# Side-chain substitutions in a nanobody against PUV_11520

The target is PUV_11520, a UPF0235 protein from Parachlamydia. The binding site is formed mainly by helices and their adjoining loops, and mixes aromatic, aliphatic and polar side chains.

Target sequence: MTLSQTTLAIKVIPNASRNAILGWENDELKMYIASVPEKGKANEAVIKFLAKFLGLRKQQIQIIRGETNRHKILQIEGIDKTKLIDYINKNMG

Starting nanobody (VHH): QLQLVESGGGLVQAGGSMRLSCAASRNIDDYAVGWHRQAPGKQRELVAKINADVTSYADSVKGRFTISRDNTKNTVYLQMNSLKVEDTAVYYCAAWRVLDDEPYWGQGTQVTVSS

Predicted starting complex, target first:
């Protein structure tokens, strides 16, 4: 049973043609999200995309800061920071 | 637990096309899936991967190979065009998630490109 959790800073570019991980910029993970910039829909799309990308459940991912801001901080349950960052680096682009 | 079975390999002339399939025993929508290949005497190399519709390719196959998935069939495809003799290898499908210590591997399918 794991009690680990970590945070991930992201920058969201909404209203894109597709979801994509673009890389790191200023210690933020930059991404395109294929969703209209309507309140709540972009956030739902971010969580859905990252859960699928990581192979986690959606409830393991929460936006804890920046709910209405393109710069967001996520809390991710069940994984430590090193493993998360290694996986992202190996699986982006 | 998760089983992967490759199919679609065989003999093809250089310049030809071939599509490989990787059928999974259950839904793999939340898995990263990669096609790897191993030529005789060489190390296994990743040639294409797809993860949440994000795709990437080795430089040696970019523009010639296309990975895609059909989640309704639990299947990932590798479309190989403009095949070259150096593409000759056993092709393996692998699937992994962030918490898996090791990927799940298929048994492989032989692709032979003749001049």
């Amino acid at each position: 049973m794991t009690l680990s959790q970590t945070t991930l800073a992201i920058k969201v570019i909404p209203n894109a043609s597709r979801n994509a991980i673009l890389g790191w910029e200023n210690d933020e993970l930059k991404m395109y999200i294929a969703s209209v910039p309507e309140k709540g829909k972009a956030n739902e799309a971010v969580i859905k995309f990252l859960a699928k990308f990581l192979g986690l459940r959606k409830q393991q991912i929460q936006i804890i800061r920046g709910e209405t801001n393109r710069h967001k901080i996520l809390q991710i349950e069940g994984i430590d920071k090193t493993k998360l960052i290694d996986y992202i680096n190996k699986n982006m682009g | 637990q998760l089983q992967l079975v490759e199919s679609g390999g065989g003999l093809v002339q250089a310049g030809g096309s071939m599509r490989l399939s990787c059928a999974a025993s259950r839904n793999i929508d939340d898995y990263a899936v990669g096609w790897h290949r191993q030529a005789p005497g060489k190390q296994r190399e990743l040639v294409a991967k797809i993860n949440a519709d994000v795709t990437s390719y080795a430089d040696s196959v970019k523009g010639r190979f296309t990975i895609s998935r059909d989640n309704t069939k639990n299947t990932v495809y590798l479309q190989m065009n403009s095949l070259k003799v150096e593409d000759t290898a056993v092709y393996y499908c692998a699937a992994w998630r962030v918490l898996d210590d090791e990927p799940y591997w298929g048994q492989g399918t032989q692709v032979t490109v003749s001049s």

Every structure and outcome here comes from computation, with no affinity measured. Numbering is sequential along each chain and follows no antibody scheme. All substitutions are in the binder, and each variant is compared with the current lead, initially the starting nanobody.

## Asp30→Asn

Q: How would you describe the impact of Asp30→Asn on binding?

A: Positive, by prediction, and the variant becomes the current lead. In CDR1, aspartate only grazes target Lys52 and Gly55, whereas asparagine rests against Gly55. A neutral amide may be easier than a charged group to place beside the target's backbone.

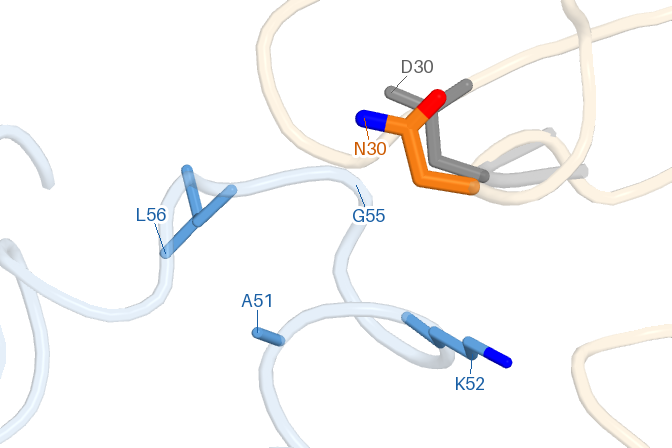
Asp30→Asn, with the old side chain gray, the new one orange, and target residues including Lys52 and Gly55 blue. These views use one predicted model apiece and draw its polar contacts as dashes; the discussion ignores those that don't recur across predictions.

## Val54→Ile

Q: Can I order Val54→Ile without worrying about losing binding?

A: Yes, binding is expected to improve, and the substitution is kept. In CDR2, valine touches target Phe49, while isoleucine also reaches target Ile21 and Phe53. Its extra carbon probably covers more of this hydrophobic patch.

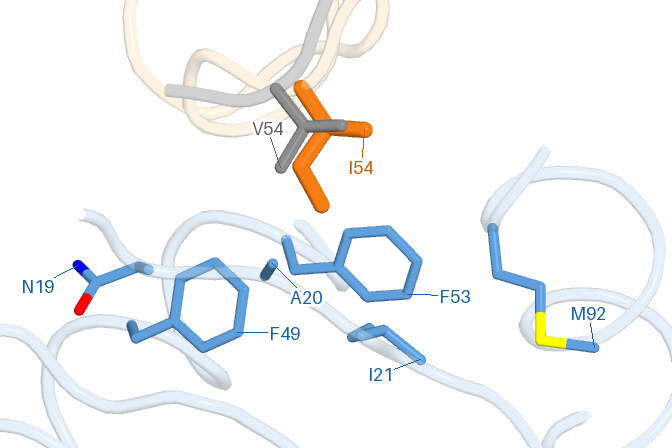
Val54→Ile beside target Ile21, Phe49 and Phe53.

## Asn51→Gln

Q: Would you expect Asn51→Gln to loosen this binder's hold on the target?

A: No, the modelled hold tightens, and Gln51 joins the current lead. Both amides at this CDR2 position lie against target Phe53 and hydrogen-bond to its backbone and to target Tyr87. Glutamine also touches and hydrogen-bonds to target Asn91, so its longer reach may be what helps. Meanwhile, binder Lys49 moves its hydrogen bond from the backbone of target Lys90 to that of Asn91, and binder Ile54 loses contact with Phe53.

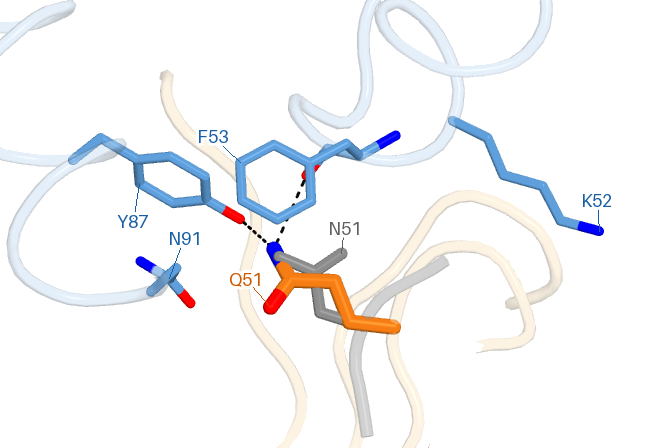
Asn51→Gln among target Phe53, Tyr87 and Asn91.

## Ala52→Leu

Q: Is Ala52→Leu favourable or unfavourable for binding?

A: Strongly unfavourable, the prediction says, so alanine stays. Its methyl group in CDR2 nestles against target Phe49, Lys52 and Phe53. With leucine, the binder cannot be placed reliably, perhaps because the space is too tight for a larger side chain.

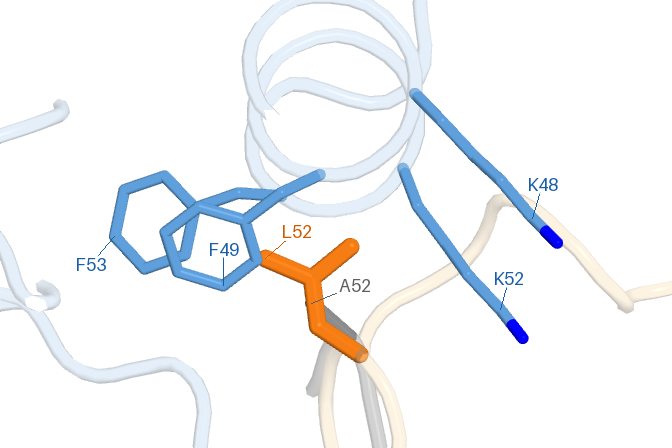
Ala52→Leu laid onto the earlier design's pose, near target Phe49, Lys52 and Phe53.

## Ala52→Trp

Q: Can Ala52→Trp be regarded as beneficial for engagement of the target?

A: No, it is predicted to be highly detrimental and is set aside. Alanine's fit against target Phe49, Lys52 and Phe53 gives way to an uncertain complex. Aromatic neighbours can suit an indole ring, but here there appears to be no room for one.

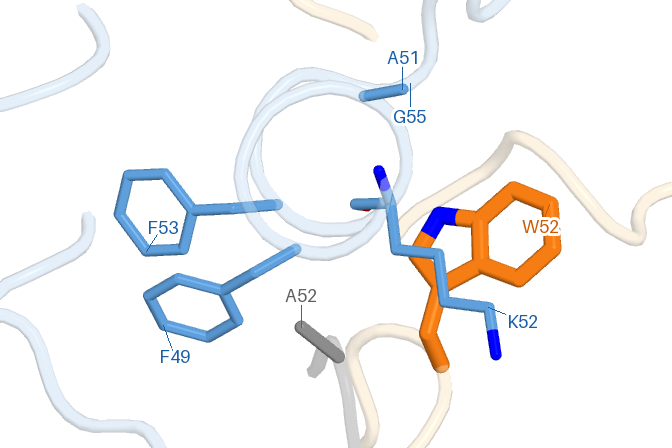
Ala52→Trp beside target Phe49, Lys52 and Phe53.

## Leu99→Glu

Q: Any binding penalty from Leu99→Glu?

A: Yes, a computed penalty, so leucine remains. In CDR3, leucine lies against target Leu56 and Ile79. Glutamate keeps only Leu56 of that pair and adds a hydrogen bond from its backbone to target Lys83, while binder Gln51 loses its bond to target Asn91. A charge probably suits this nonpolar surface poorly.

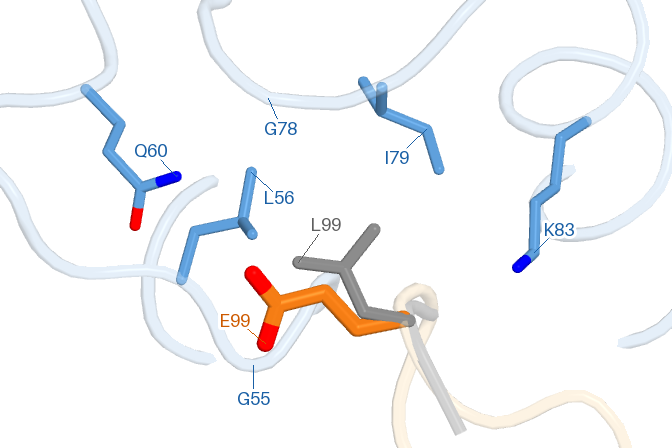
Leu99→Glu near target Leu56, Ile79 and Lys83.

## Trp96→Met

Q: How would you describe the impact of Trp96→Met on binding?

A: Very negative, as modelled, and tryptophan is retained. This CDR3 residue leans on target Tyr87 and hydrogen-bonds to target Asn91. Methionine hardly reaches Tyr87 and has neither the broad ring nor its NH donor, which likely explains the drop. Binder Gln51 also loses its bond to Asn91, although the backbone of binder Leu99 gains one to target Lys83.

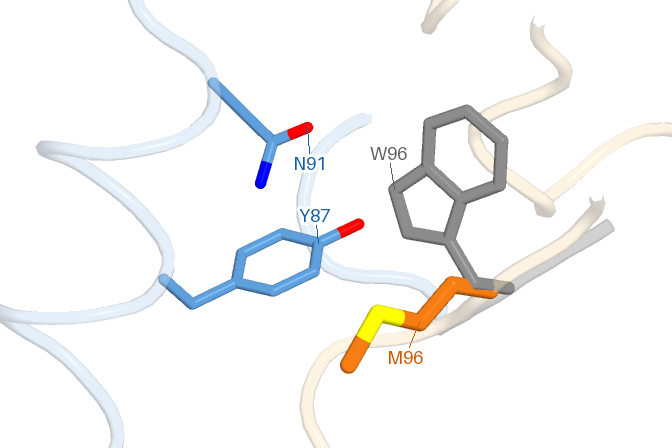
Trp96→Met beside target Tyr87 and Asn91.

## Gln51→Ile

Q: Can I order Gln51→Ile without worrying about losing binding?

A: Yes, predicted binding holds about steady, though the current lead keeps glutamine. Isoleucine gives up glutamine's hydrogen bonds but still touches target Phe53 and Asn91, and binder Lys49 gains a hydrogen bond to the backbone of target Gly93. Filling this space may matter more than the amide's bonds, or the new bond may compensate.

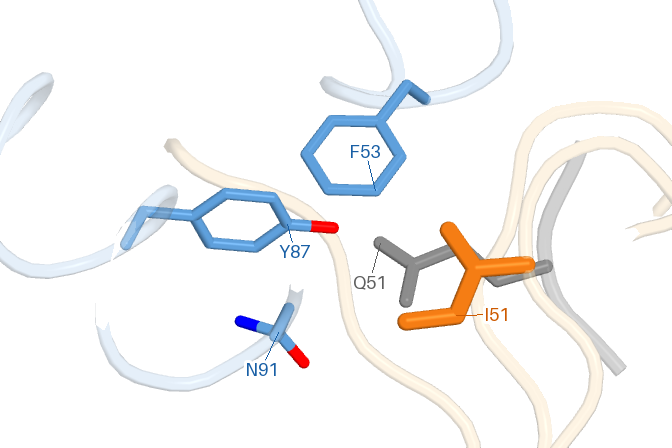
Gln51→Ile among target Phe53, Tyr87 and Asn91.

## Gln51→Phe

Q: Would you expect Gln51→Phe to loosen the binder's hold?

A: Yes, the computed hold loosens greatly, and the variant is dropped. Glutamine bridges target Phe53, Tyr87 and Asn91, whereas phenylalanine yields no dependable arrangement. Since isoleucine is tolerated, the ring's bulk and shape are likelier causes than its hydrophobicity.

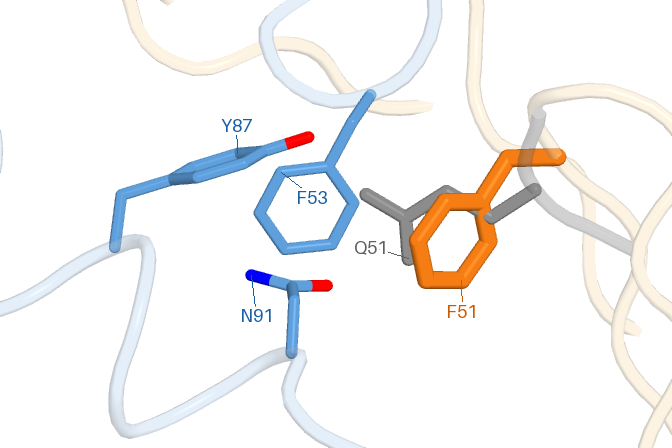
Gln51→Phe near target Phe53, Tyr87 and Asn91.

## Leu99→Ile

Q: Is Leu99→Ile favourable or unfavourable for binding?

A: Neither; it looks neutral in the prediction, and leucine stays. Isoleucine loses the close contacts with target Leu56 and Ile79, while its backbone hydrogen-bonds to target Lys83. Glutamate forms that bond too and fares worse, so the contacts alone do not explain the tie. Keeping leucine's size and aliphatic character may be what counts.

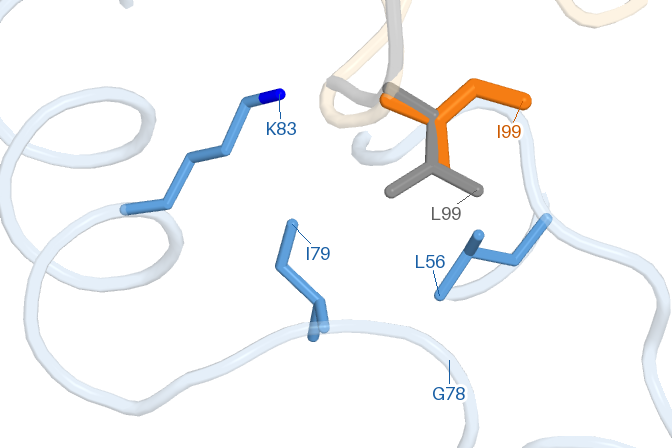
Leu99→Ile beside target Leu56, Ile79 and Lys83.

## Leu99→Phe

Q: Can Leu99→Phe be regarded as beneficial for engagement of the target?

A: No, it is modelled as detrimental and is not kept. Phenylalanine still touches target Leu56 and gains the backbone bond to target Lys83, but loses target Ile79. The bond from binder Gln51 to target Asn91 also goes. Hydrophobicity alone seems insufficient, with a flat ring fitting less well than a branched chain.

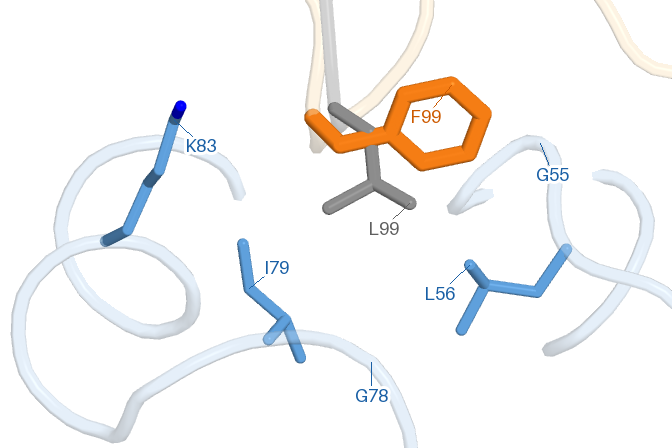
Leu99→Phe among target Leu56, Ile79 and Lys83.

## Leu99→Asn

Q: Any binding penalty from Leu99→Asn?

A: Yes, a large predicted penalty, so the current lead stands. Asparagine hydrogen-bonds to the backbone of target Gly78 and, through its own backbone, to target Lys83. Contact with target Leu56 and Ile79 disappears, as does binder Gln51's bond to target Asn91. The new bonds apparently cannot repay the cost of a short polar group beside a hydrophobic patch.

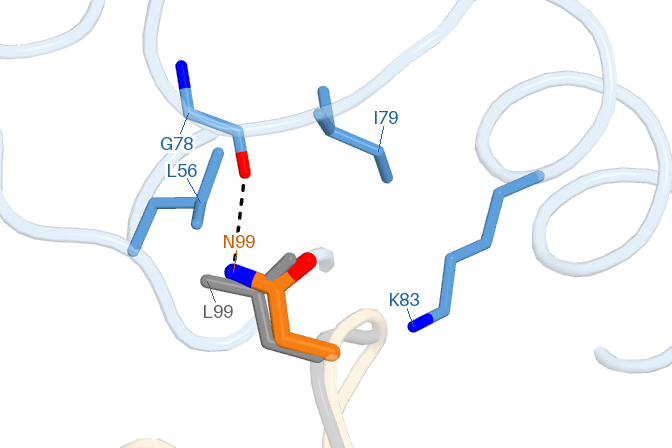
Leu99→Asn near target Leu56, Gly78, Ile79 and Lys83.

## Ala52→Gly

Q: How would you describe the impact of Ala52→Gly on binding?

A: Sharply negative, by prediction, and alanine remains. Glycine loses target Phe49 and Phe53 and only brushes target Lys52. Binder Asp53 trades its salt bridge with Lys52 for a hydrogen bond to target Asn19. New contacts from binder Ile54 to target Phe53, and from the binder's Leu99 backbone to target Lys83, do not make up the difference. Removing the methyl probably leaves a gap and makes the loop more flexible.

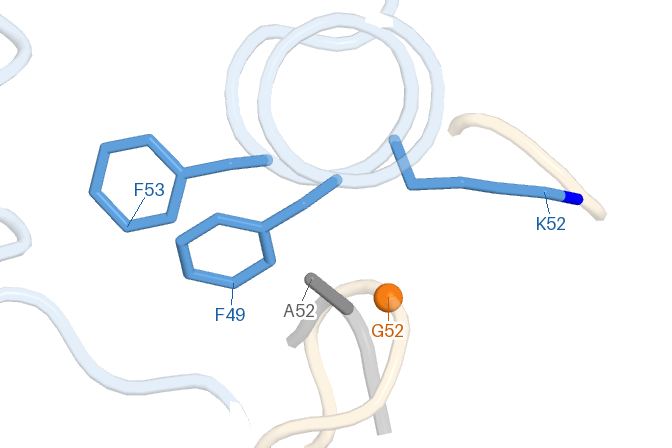
Ala52→Gly beside target Phe49, Lys52 and Phe53.

## Val98→Trp

Q: Can I order Val98→Trp without worrying about losing binding?

A: No, binding is expected to fall steeply, so valine is retained. This CDR3 residue tucks among target Leu54, Leu56, Ile79 and Tyr87, and shares a backbone-to-backbone hydrogen bond with Leu54. The tryptophan variant has no reliable placement, suggesting that the ring overfills the pocket.

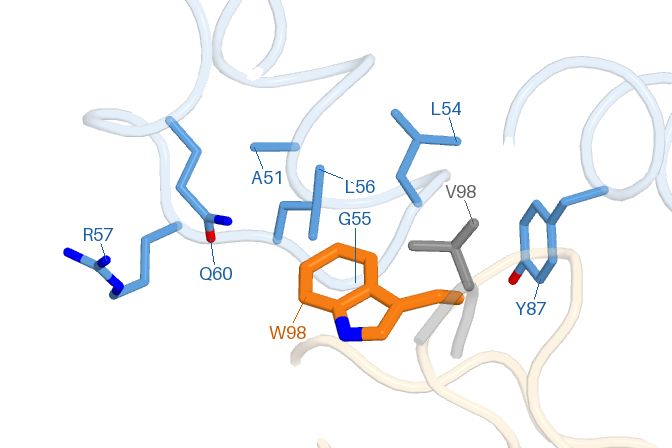
Val98→Trp laid onto the earlier design's pose, near target Leu54, Leu56 and Tyr87.

## Lys49→Asn

Q: Would you expect Lys49→Asn to loosen the binder's hold?

A: Yes, the modelled hold is far weaker, and lysine stays. From CDR2, it hydrogen-bonds to the backbone of target Asn91. Asparagine is shorter and uncharged and may fail to span that gap, but its complex is too uncertain to confirm this.

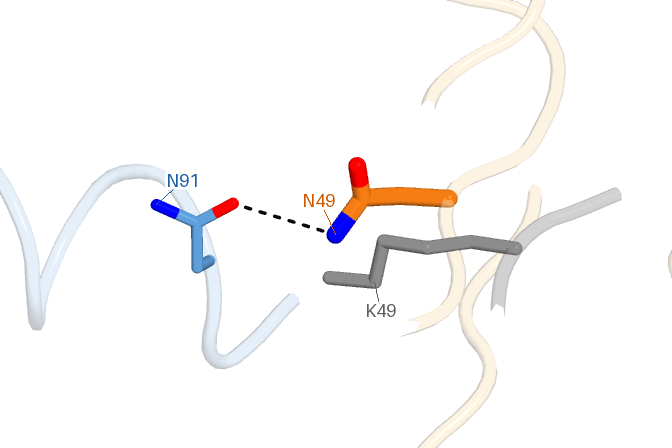
Lys49→Asn beside target Asn91.

## Arg97→Val

Q: Is Arg97→Val favourable or unfavourable for binding?

A: Highly unfavourable, as computed, and it is set aside. In CDR3, arginine lies against target Gly55, while valine leaves the binder's position unresolved. That modest contact does not explain so large a loss. Branching close to the backbone might disturb the loop between binder Trp96 and Val98.

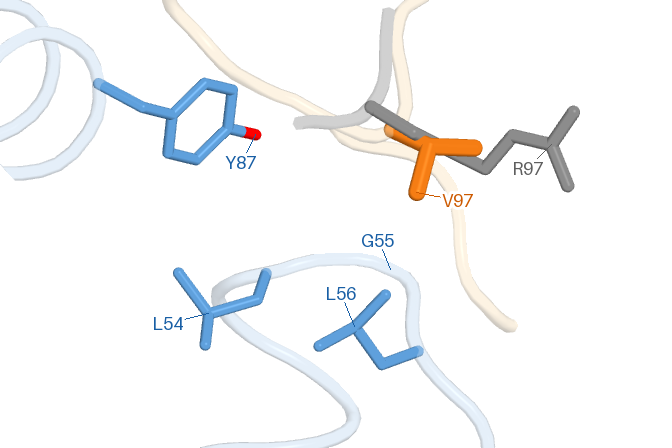
Arg97→Val laid onto the earlier design's pose, near target Leu54, Gly55 and Leu56.

## Leu99→Lys

Q: Can Leu99→Lys be regarded as beneficial for engagement of the target?

A: No, it is predicted to be detrimental, and leucine remains. Lysine gives up target Leu56 and Ile79, making only the backbone bond to target Lys83. Both charges fare worse here, which suggests a preference for an aliphatic, nonpolar side chain.

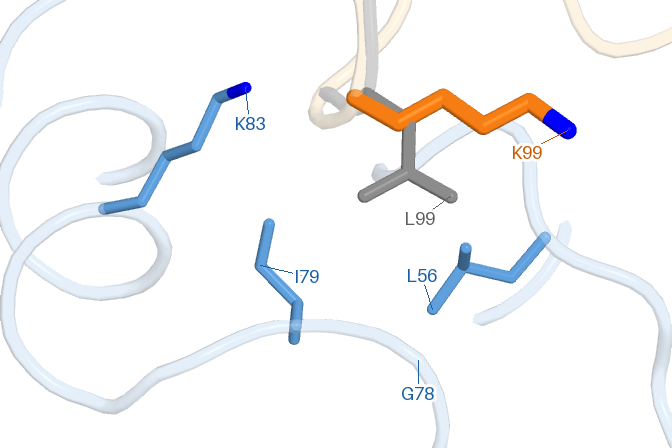
Leu99→Lys among target Leu56, Ile79 and Lys83.

## Asp101→Ser

Q: Any binding penalty from Asp101→Ser?

A: Essentially none is predicted, and no bonus either, so the current lead keeps aspartate. This CDR3 residue forms a salt bridge with target Lys83, whereas serine makes no lasting contact. The bridge may add little because water competes well for both charges.

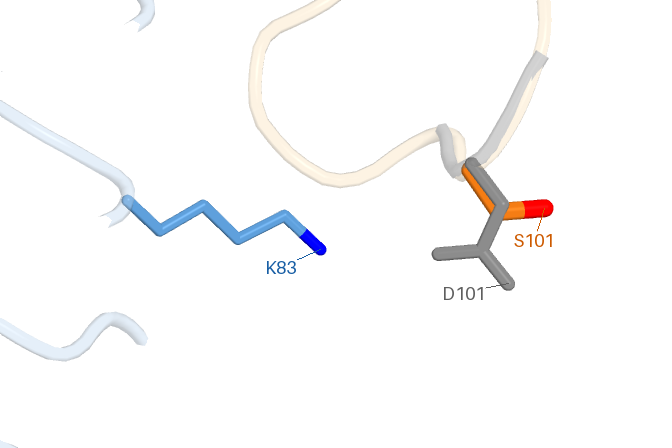
Asp101→Ser beside target Lys83.

## Arg97→Ile

Q: How would you describe the impact of Arg97→Ile on binding?

A: Strongly negative in the prediction, so arginine stays. Its contact with target Gly55 gives way to a complex that cannot be trusted. Isoleucine branches next to the backbone as valine does, so loop shape may again be involved, though the loss of arginine's length or charge fits equally well.

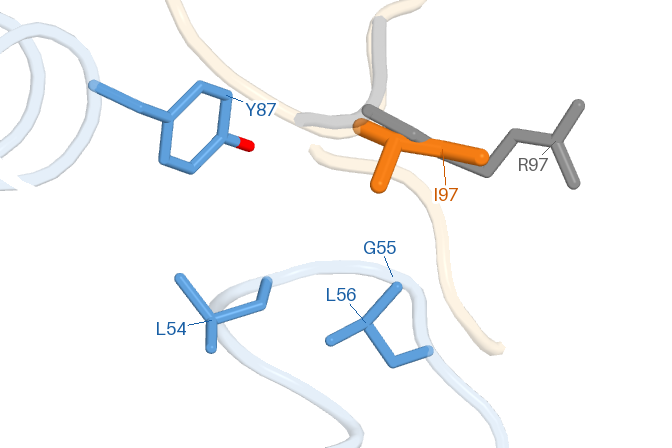
Arg97→Ile laid onto the earlier design's pose, near target Leu54, Gly55 and Leu56.

## The final design

The best design overall carries Asp30→Asn, Val54→Ile and Asn51→Gln. Its predicted binding is far better than the starting nanobody's, and its interface is modelled with confidence.

Final sequence: QLQLVESGGGLVQAGGSMRLSCAASRNIDNYAVGWHRQAPGKQRELVAKIQADITSYADSVKGRFTISRDNTKNTVYLQMNSLKVEDTAVYYCAAWRVLDDEPYWGQGTQVTVSS

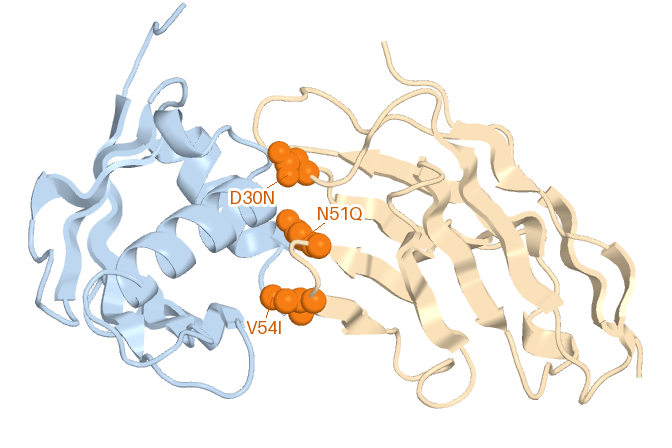
The whole final complex, with the target pale blue, the binder pale orange, and side chains that differ from the start as orange spheres.

## What this target wants from a binder

The predictions favour an interface carried by CDR2 and CDR3. In CDR2, they prefer alanine at binder position 52, against target Phe49, Lys52 and Phe53, and isoleucine over valine at binder position 54, beside Phe49. Binder position 51 does best with glutamine or isoleucine, which touch both target Phe53 and Asn91, while binder Lys49 reaches the Asn91 backbone.

In CDR3, they favour binder Trp96 against target Tyr87 and Asn91, Arg97 beside target Gly55, a compact Val98 in the hydrophobic pocket, and leucine or isoleucine at position 99. The salt bridge from binder Asp101 appears optional. In CDR1, asparagine is preferred to aspartate at position 30.

The predictions argue against bulky side chains at binder positions 52 and 98, glycine at 52, phenylalanine at 51, asparagine at 49, methionine at 96, valine or isoleucine at 97, and charged, polar or aromatic residues at 99. Across these variants, a side chain of suitable size and shape seems to count for more than an extra hydrogen bond.